# Reading a nanobody interface, edit by edit

The surface this nanobody covers is built largely from strands, with a helix and loops alongside. It is rich in aspartate and glutamate, set among a tryptophan, a tyrosine and a leucine. It belongs to the target, a Clostridiaceae protein listed as "Conserved domain protein". All structures and binding effects here are computed and would need checking by experiment.

Target sequence: MLVTELVKKIDFNDSCVNKLVYANGTVILSIDLCMWKQREYQDGASELKEVTLRFLNSANYNWDSEKREEDIDYDTIIDITCKEGTVKIVLEDEDVSVLTFECNEVQVD

Starting nanobody: QVQLVESGGGLVQAGGSLRLSCVVSGSVSKPLSTGWYRQAPGKQRELVAAIMRTGSTHYVDSVKGRFTISKDNAKKTVYLQMNSLKPEDTADYFCNLAYRDGGIENVWGQGTQVTVSS

Backbone model:
């Protein structure tokens, strides 16, 4: 799907990142998605869902943080935005981490 | 190793109030959310209210404006303040802790009965 469709469809605020990997031009983000933030959420569904995002053919990867990507351990997603093909992911633990990269296509598992 | 104990249930007239408490003993390394669920006879257990590790709250529509979830981290206690109770709120109320341990895991209390008479 398009990254622009993803960020319009899903509210990532308060979800948590378990793992971030950048390999072979793909940014991989494993998250625990907060389901009651979603507009389609129905009572009786699970409150949390494991989701993997695969941002295909990514370029200009930039990780701006005091810690390394492998040190991510339940960082909270503040926001995921996409502006003119640039994806920006803001994470918070004790400090703020900002990930940016260029990408138009994402797989959601 | 983690245990949840609910209290505060009982019999109350419609329009009344109750406050449920859930005391958490022990700990988990990666807590995600705590919440209150309820199960009426012959029905499936349903979410009532939840509070995320971030402090954000969620309520099912049928209780919005009447119920309030809160927590006291110093006492390791999660509360459900139930106001303007209706007979349809009659159920067994369960506290839940969701956490990550390889996958997403849940711990449940034994429940506390709430009965609202008309």

Numbering is sequential along each chain and follows no antibody scheme. Every edit is to the binder, and each variant is built on the current lead, initially the starting nanobody.

## Ile104→Pro

Ile104, in CDR3, rests against target Asp32, Leu48, Lys49 and Glu50. Is proline here predicted to enhance affinity, reduce it or leave it alone?

Predicted affinity falls sharply, and no reliable pose emerges. Proline probably cannot fill isoleucine's space, and its ring may distort the loop.

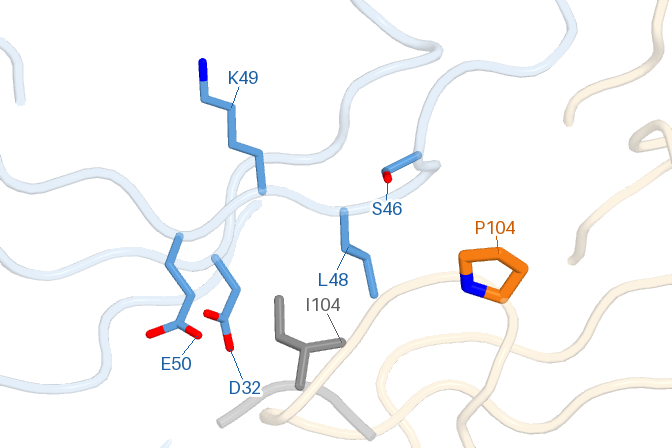
Ile104→Pro laid onto the earlier pose, with the old side chain gray, the new one orange, and target residues including Asp32, Leu48 and Glu50 blue. These views use one predicted model apiece and draw its polar contacts as dashes; the text goes by what most predictions agree on, which may be fewer bonds.

## Met52→Arg and His58→Gln

Both CDR2 residues lie against target Trp36, and Met52 also meets target Cys34. Would this variant bind less well than the current lead?

Yes, it is predicted to bind far less well, with no dependable pose. Adding charge to a nonpolar contact could be costly, as could removing histidine's ring.

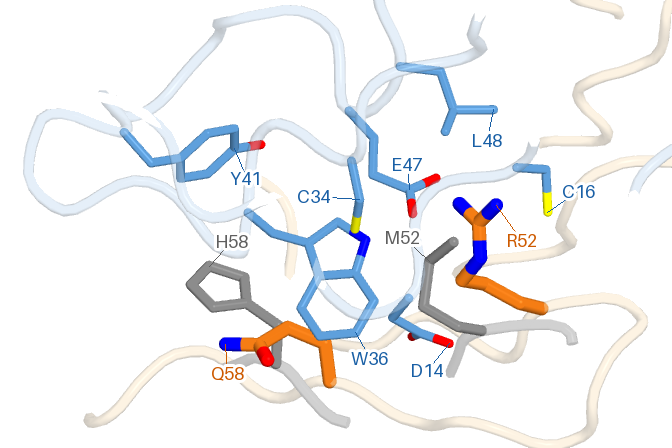
Met52→Arg and His58→Gln near target Cys34, Trp36 and Tyr41.

## Ser33→Ala and Met52→Ser

Ser33, in CDR1, only grazes target Trp36 and Leu48, while Met52 covers target Cys34 and Trp36. Is shrinking both favourable for binding?

No, the prediction is strongly unfavourable, and the binder's placement is uncertain. Losing methionine's nonpolar bulk is a plausible cause, though the pair cannot isolate it.

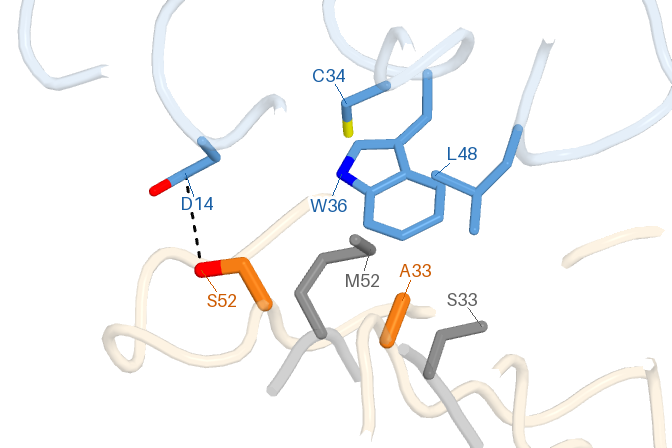
Ser33→Ala and Met52→Ser beside target Cys34, Trp36 and Leu48.

## Ala50→Ser and Arg100→Tyr

Ala50, in CDR2, touches target Trp36. Arg100, in CDR3, forms salt bridges with target Asp32 and Glu50, hydrogen-bonds to target Asn18 and leans on target Tyr74. Is this variant worse at binding than the current lead?

Yes, it is computed to be much worse, and it has no trustworthy pose. Tyrosine cannot supply the salt bridges, which may explain the drop, but a polar serine beside the tryptophan could contribute.

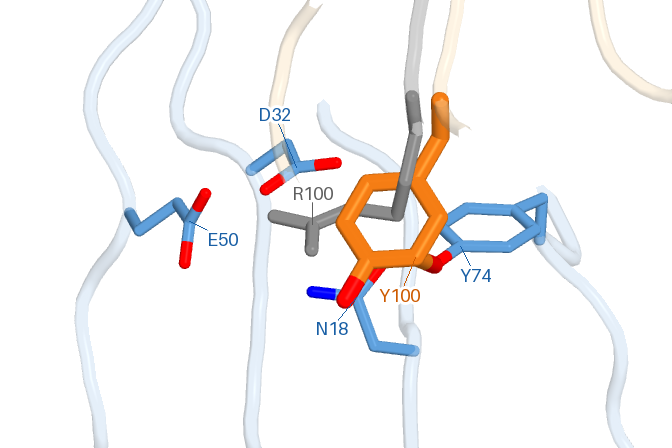
Arg100→Tyr among target Asn18, Asp32, Glu50 and Tyr74.

## Lys30→Ile

Lys30, in CDR1, pairs its charge with target Asp73 and lies along target Tyr74. Would isoleucine make the nanobody bind any differently?

Yes, it is expected to bind more weakly. The new contacts cannot be read with confidence, but the missing positive charge is a likely cost.

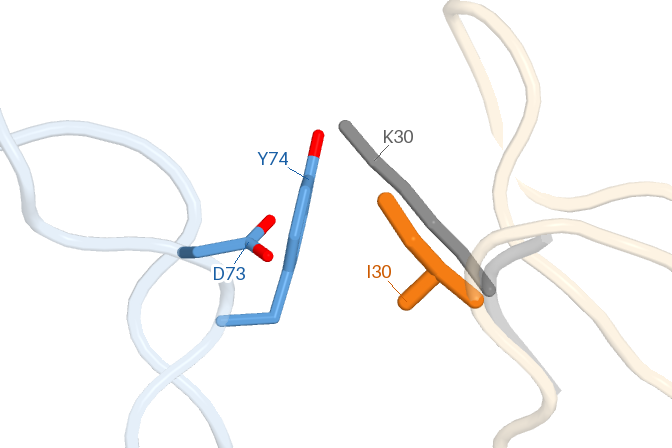
Lys30→Ile beside target Asp73 and Tyr74.

## Ser33→Val

Ser33 sits just within reach of target Trp36 and Leu48. In the model, does valine tighten or loosen the complex?

Neither: the modelled complex is about as tight as before. Valine presses against both residues, but binder Arg100 loses its hydrogen bond to target Asn18, and some packing on target Glu47 and Lys49 disappears. Gains and losses may cancel, and serine stays.

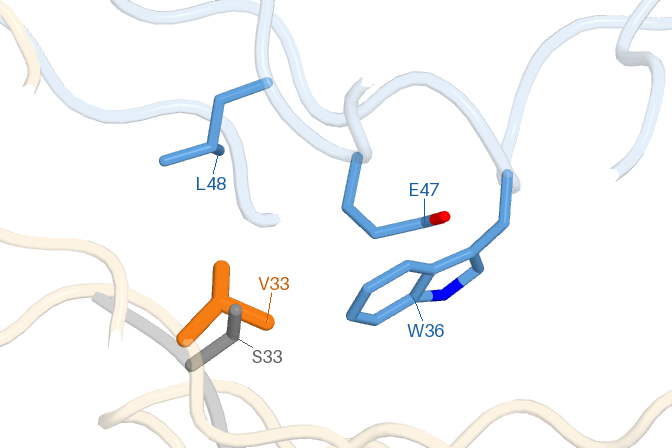
Ser33→Val near target Trp36, Glu47 and Leu48.

## Ala98→Ser

Ala98, in CDR3, brushes target Leu48. Is serine affinity-enhancing, affinity-reducing or affinity-neutral?

It is predicted to be roughly neutral and is not kept. Serine makes the same faint contact, perhaps being too short to find another partner. Elsewhere, binder Arg53 loses a hydrogen bond to the backbone of target Tyr74, at no evident cost.

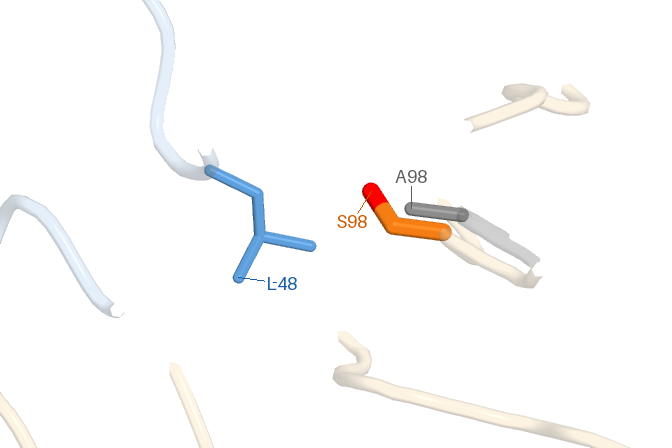
Ala98→Ser next to target Leu48.

## Arg100→Lys

Arg100 engages target Asn18, Asp32, Glu50 and Tyr74. Would the lysine variant bind less well than the current lead?

Yes, less well, according to the prediction. Lysine keeps both salt bridges and the tyrosine contact but lets go of target Asn18. Charge alone seems insufficient, since arginine's broad tip can hydrogen-bond to more partners at once.

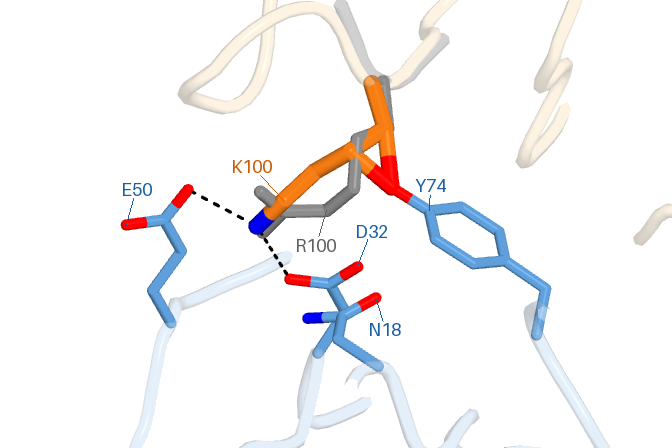
Arg100→Lys among target Asn18, Asp32, Glu50 and Tyr74.

## Leu32→Ser and Gly103→Asp

Leu32, in CDR1, nestles against target Leu48 and Tyr74, while Gly103, in CDR3, skims target Glu50. Do these edits favour binding?

No, they are predicted to be very unfavourable, and no convincing pose results. Serine may leave a nonpolar patch uncovered, and aspartate may repel the nearby glutamate.

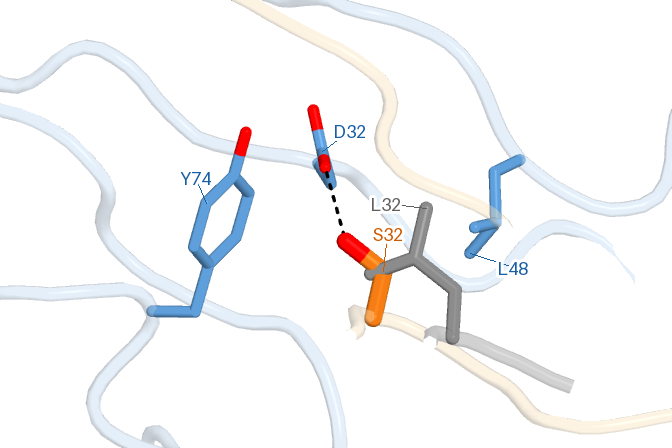
Leu32→Ser near target Asp32, Leu48 and Tyr74.

## Thr54→Asn and Ile104→Val

Thr54, in CDR2, hydrogen-bonds to target Asp14 and touches target Thr76. Ile104 covers target Asp32 and the stretch from Leu48 to Glu50. Is this variant a worse binder than the current lead?

Yes, far worse in the model. Without a reliable pose, there are no contacts to explain why such modest edits cost so much, or which matters more.

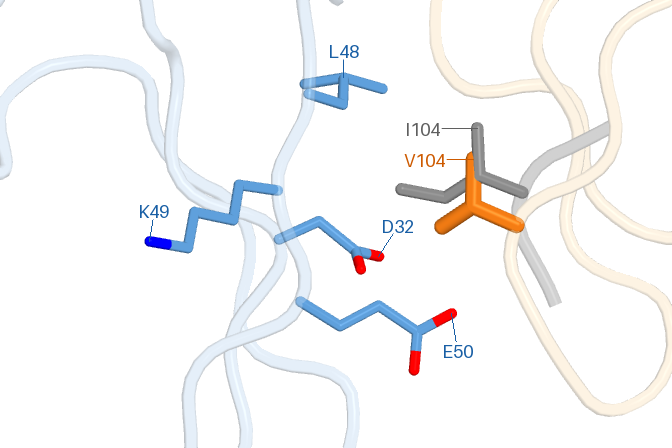
Ile104→Val beside target Asp32, Leu48, Lys49 and Glu50.

## Ser56→Ala

Ser56, in CDR2, hydrogen-bonds to target Asp14. Would alanine change how the nanobody binds?

Yes, it is predicted to bind more strongly, and this variant becomes the current lead. Alanine gives up the bond and only brushes target Asp14 and Trp36, while binder Pro31 gains contact with target Tyr74. The old hydrogen bond may not have repaid the cost of stripping water from its partners.

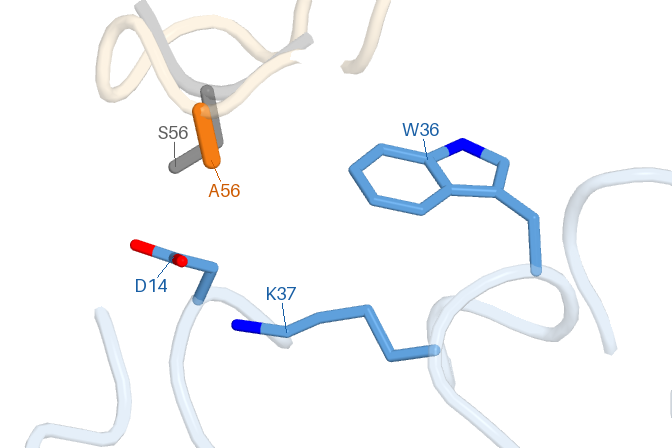
Ser56→Ala near target Asp14, Trp36 and Lys37.

## Arg53→Leu

Arg53, in CDR2, lies against target Cys16 and Tyr74 and hydrogen-bonds to that tyrosine's backbone and to target Thr76. Does leucine tighten or loosen the modelled complex?

It loosens it greatly, leaving the pose unresolved. Leucine's side chain can make neither hydrogen bond, which probably accounts for the loss.

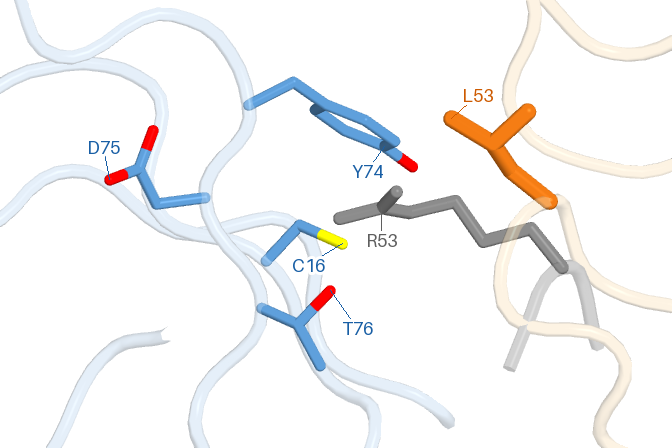
Arg53→Leu beside target Cys16, Tyr74 and Thr76.

## Lys30→Arg

Lys30 still bridges to target Asp73 and rests on target Tyr74. Does arginine enhance affinity, reduce it or make no difference?

It greatly reduces predicted affinity. The salt bridge survives, but neither this residue nor binder Pro31 now packs against target Tyr74, and CDR2 loses packing on target Cys16 and Asp14. Given the isoleucine result, the site seems to need lysine's shape as well as its charge.

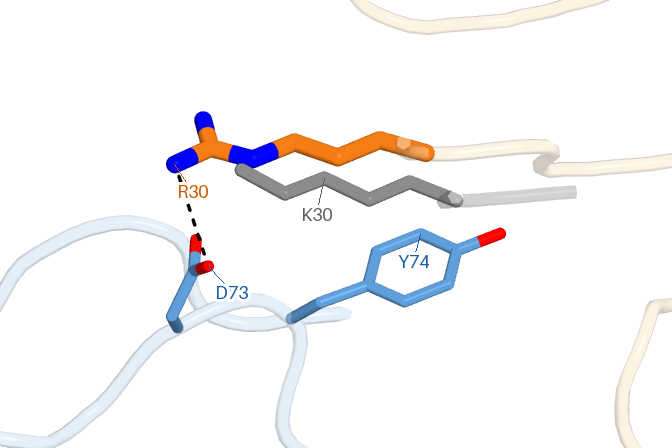
Lys30→Arg beside target Asp73 and Tyr74.

## Leu32→Ile and Ala56→Leu

Leu32 now contacts target Asp32, Leu48 and Tyr74, while Ala56 lightly touches target Asp14 and Trp36. Would this variant bind less well than the current lead?

Yes, modelled binding is much weaker, with no clear pose. Isoleucine branches nearer the backbone and may fit poorly, or the new leucine may crowd its neighbours.

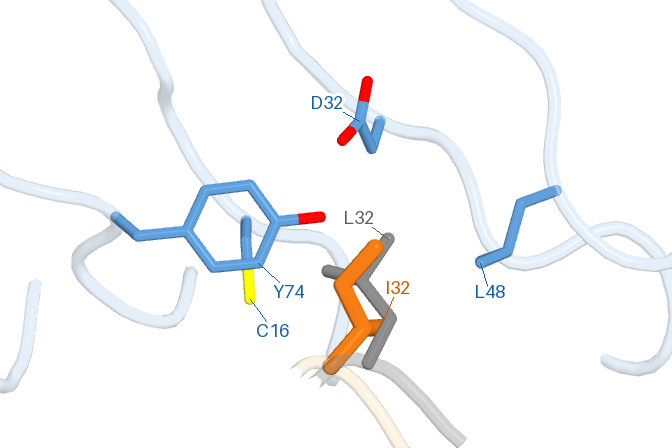
Leu32→Ile among target Cys16, Asp32, Leu48 and Tyr74.

## Arg53→Lys and Ala98→Gln

Arg53 holds target Cys16, Tyr74 and Thr76, whereas Ala98 scarcely reaches target Leu48. Is this pair favourable for binding?

Yes, it is predicted to be highly favourable, and both edits join Ala56 in the current lead. Lys53 preserves arginine's contacts. Gln98 hydrogen-bonds to target Glu47 and settles against target Leu48, although binder Ile104 loses packing on target Lys49. Glutamine's reach is an attractive explanation, but neither edit is tested alone.

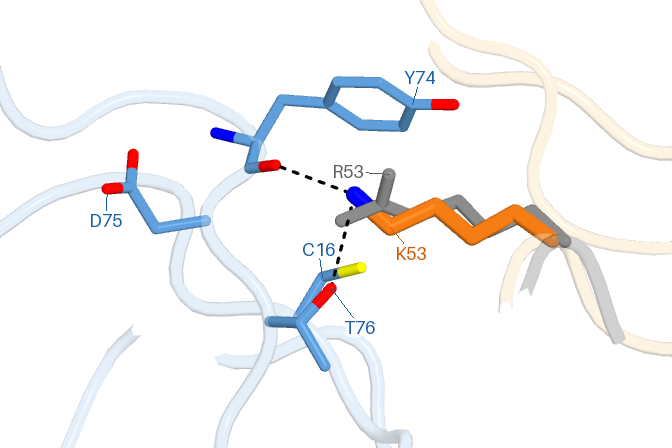
Arg53→Lys beside target Cys16, Tyr74 and Thr76.

## Met52→Leu

Met52 sits against target Cys34 and Trp36. Is the leucine variant worse at binding than the current lead?

No, it is predicted to be better, and the edit is carried forward. Leucine keeps both contacts and adds target Asp14, while binder Ala50 regains packing on target Trp36. A branched, less flexible nonpolar side chain probably fits this patch more snugly.

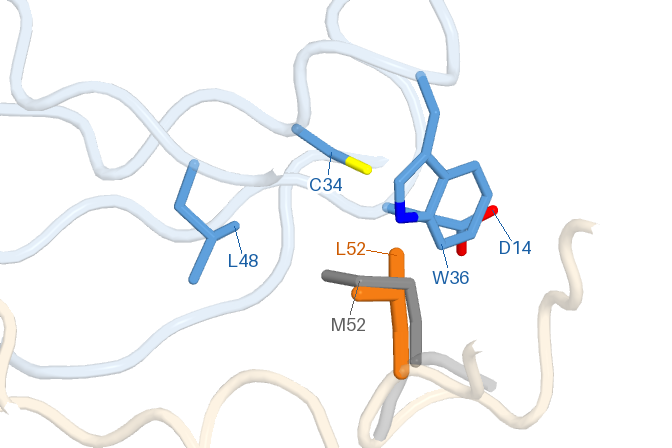
Met52→Leu near target Asp14, Cys34 and Trp36.

## Ser33→Asp and Ile104→Leu

In the current lead, Ser33 hydrogen-bonds to target Glu47, and Ile104 meets target Asp32, Leu48, Lys49 and Glu50. Would this variant bind any differently?

Yes, far more weakly in the prediction. Asp33 touches target Leu48 but brings a like charge close to target Glu47, which loses its hydrogen bond with binder Gln98. Leu104 retains only target Leu48 and Glu50, and binder His58 slips off target Tyr41. Repulsion and poorer packing may both contribute.

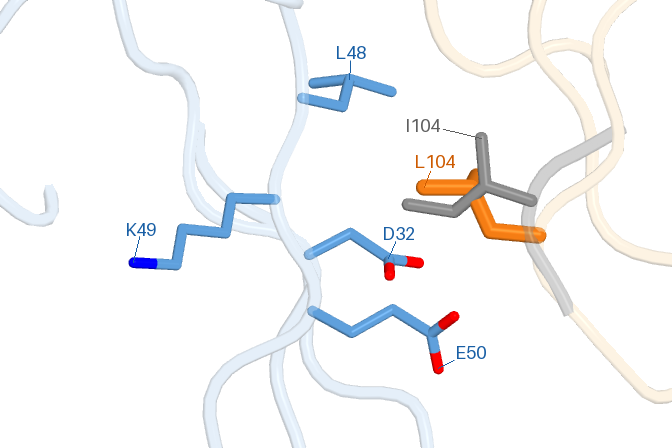
Ile104→Leu beside target Asp32, Leu48, Lys49 and Glu50.

## Ser33→Arg

Ser33 offers a small hydrogen-bonding partner to target Glu47. In the model, does arginine tighten or loosen the complex?

It loosens the modelled complex considerably. Arginine forms a salt bridge with target Glu47, bonds to its backbone and contacts target Trp36 and Leu48. However, binder Pro31 loses its backbone hydrogen bond to target Tyr74, and binder Leu32 loses packing on target Cys16 and Asp32. Making room for arginine may displace CDR1, outweighing the gains.

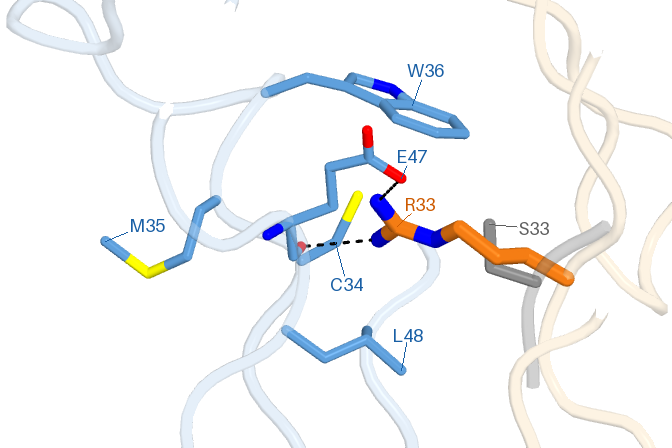
Ser33→Arg near target Trp36, Glu47 and Leu48.

## What this target wants

The best design carries Met52→Leu, Arg53→Lys, Ser56→Ala and Ala98→Gln. It is predicted to bind far better than the starting nanobody, with a confidently modelled interface.

Final sequence: QVQLVESGGGLVQAGGSLRLSCVVSGSVSKPLSTGWYRQAPGKQRELVAAILKTGATHYVDSVKGRFTISKDNAKKTVYLQMNSLKPEDTADYFCNLQYRDGGIENVWGQGTQVTVSS

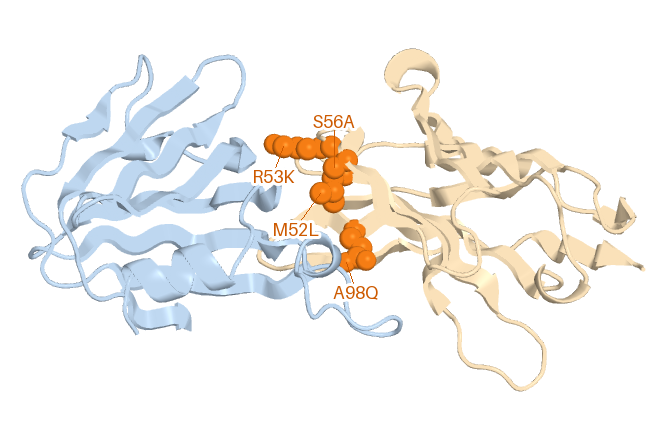
The final complex, with the target pale blue, the binder pale orange and the side chains that differ from the start as orange spheres.

The predictions favour well-fitted positive side chains on this acidic surface: binder Lys30 at target Asp73, and binder Arg100 at target Asp32 and Glu50. Binder position 53 appears to need a long hydrogen-bond donor, such as lysine, for target Tyr74 and Thr76.

They also favour nonpolar packing, with binder Leu52 on target Cys34 and Trp36, and binder Leu32 and Ile104 around target Leu48. Alanine suits binder position 56, and Gln98, in company with Lys53, does well beside target Glu47.

The modelled results argue against proline at binder position 104, a large or charged residue at 33, and polar replacements at 32 or 52, though several of these warnings rest on paired edits. Lysine and arginine should not be assumed interchangeable, and a new contact should be weighed against those it disturbs.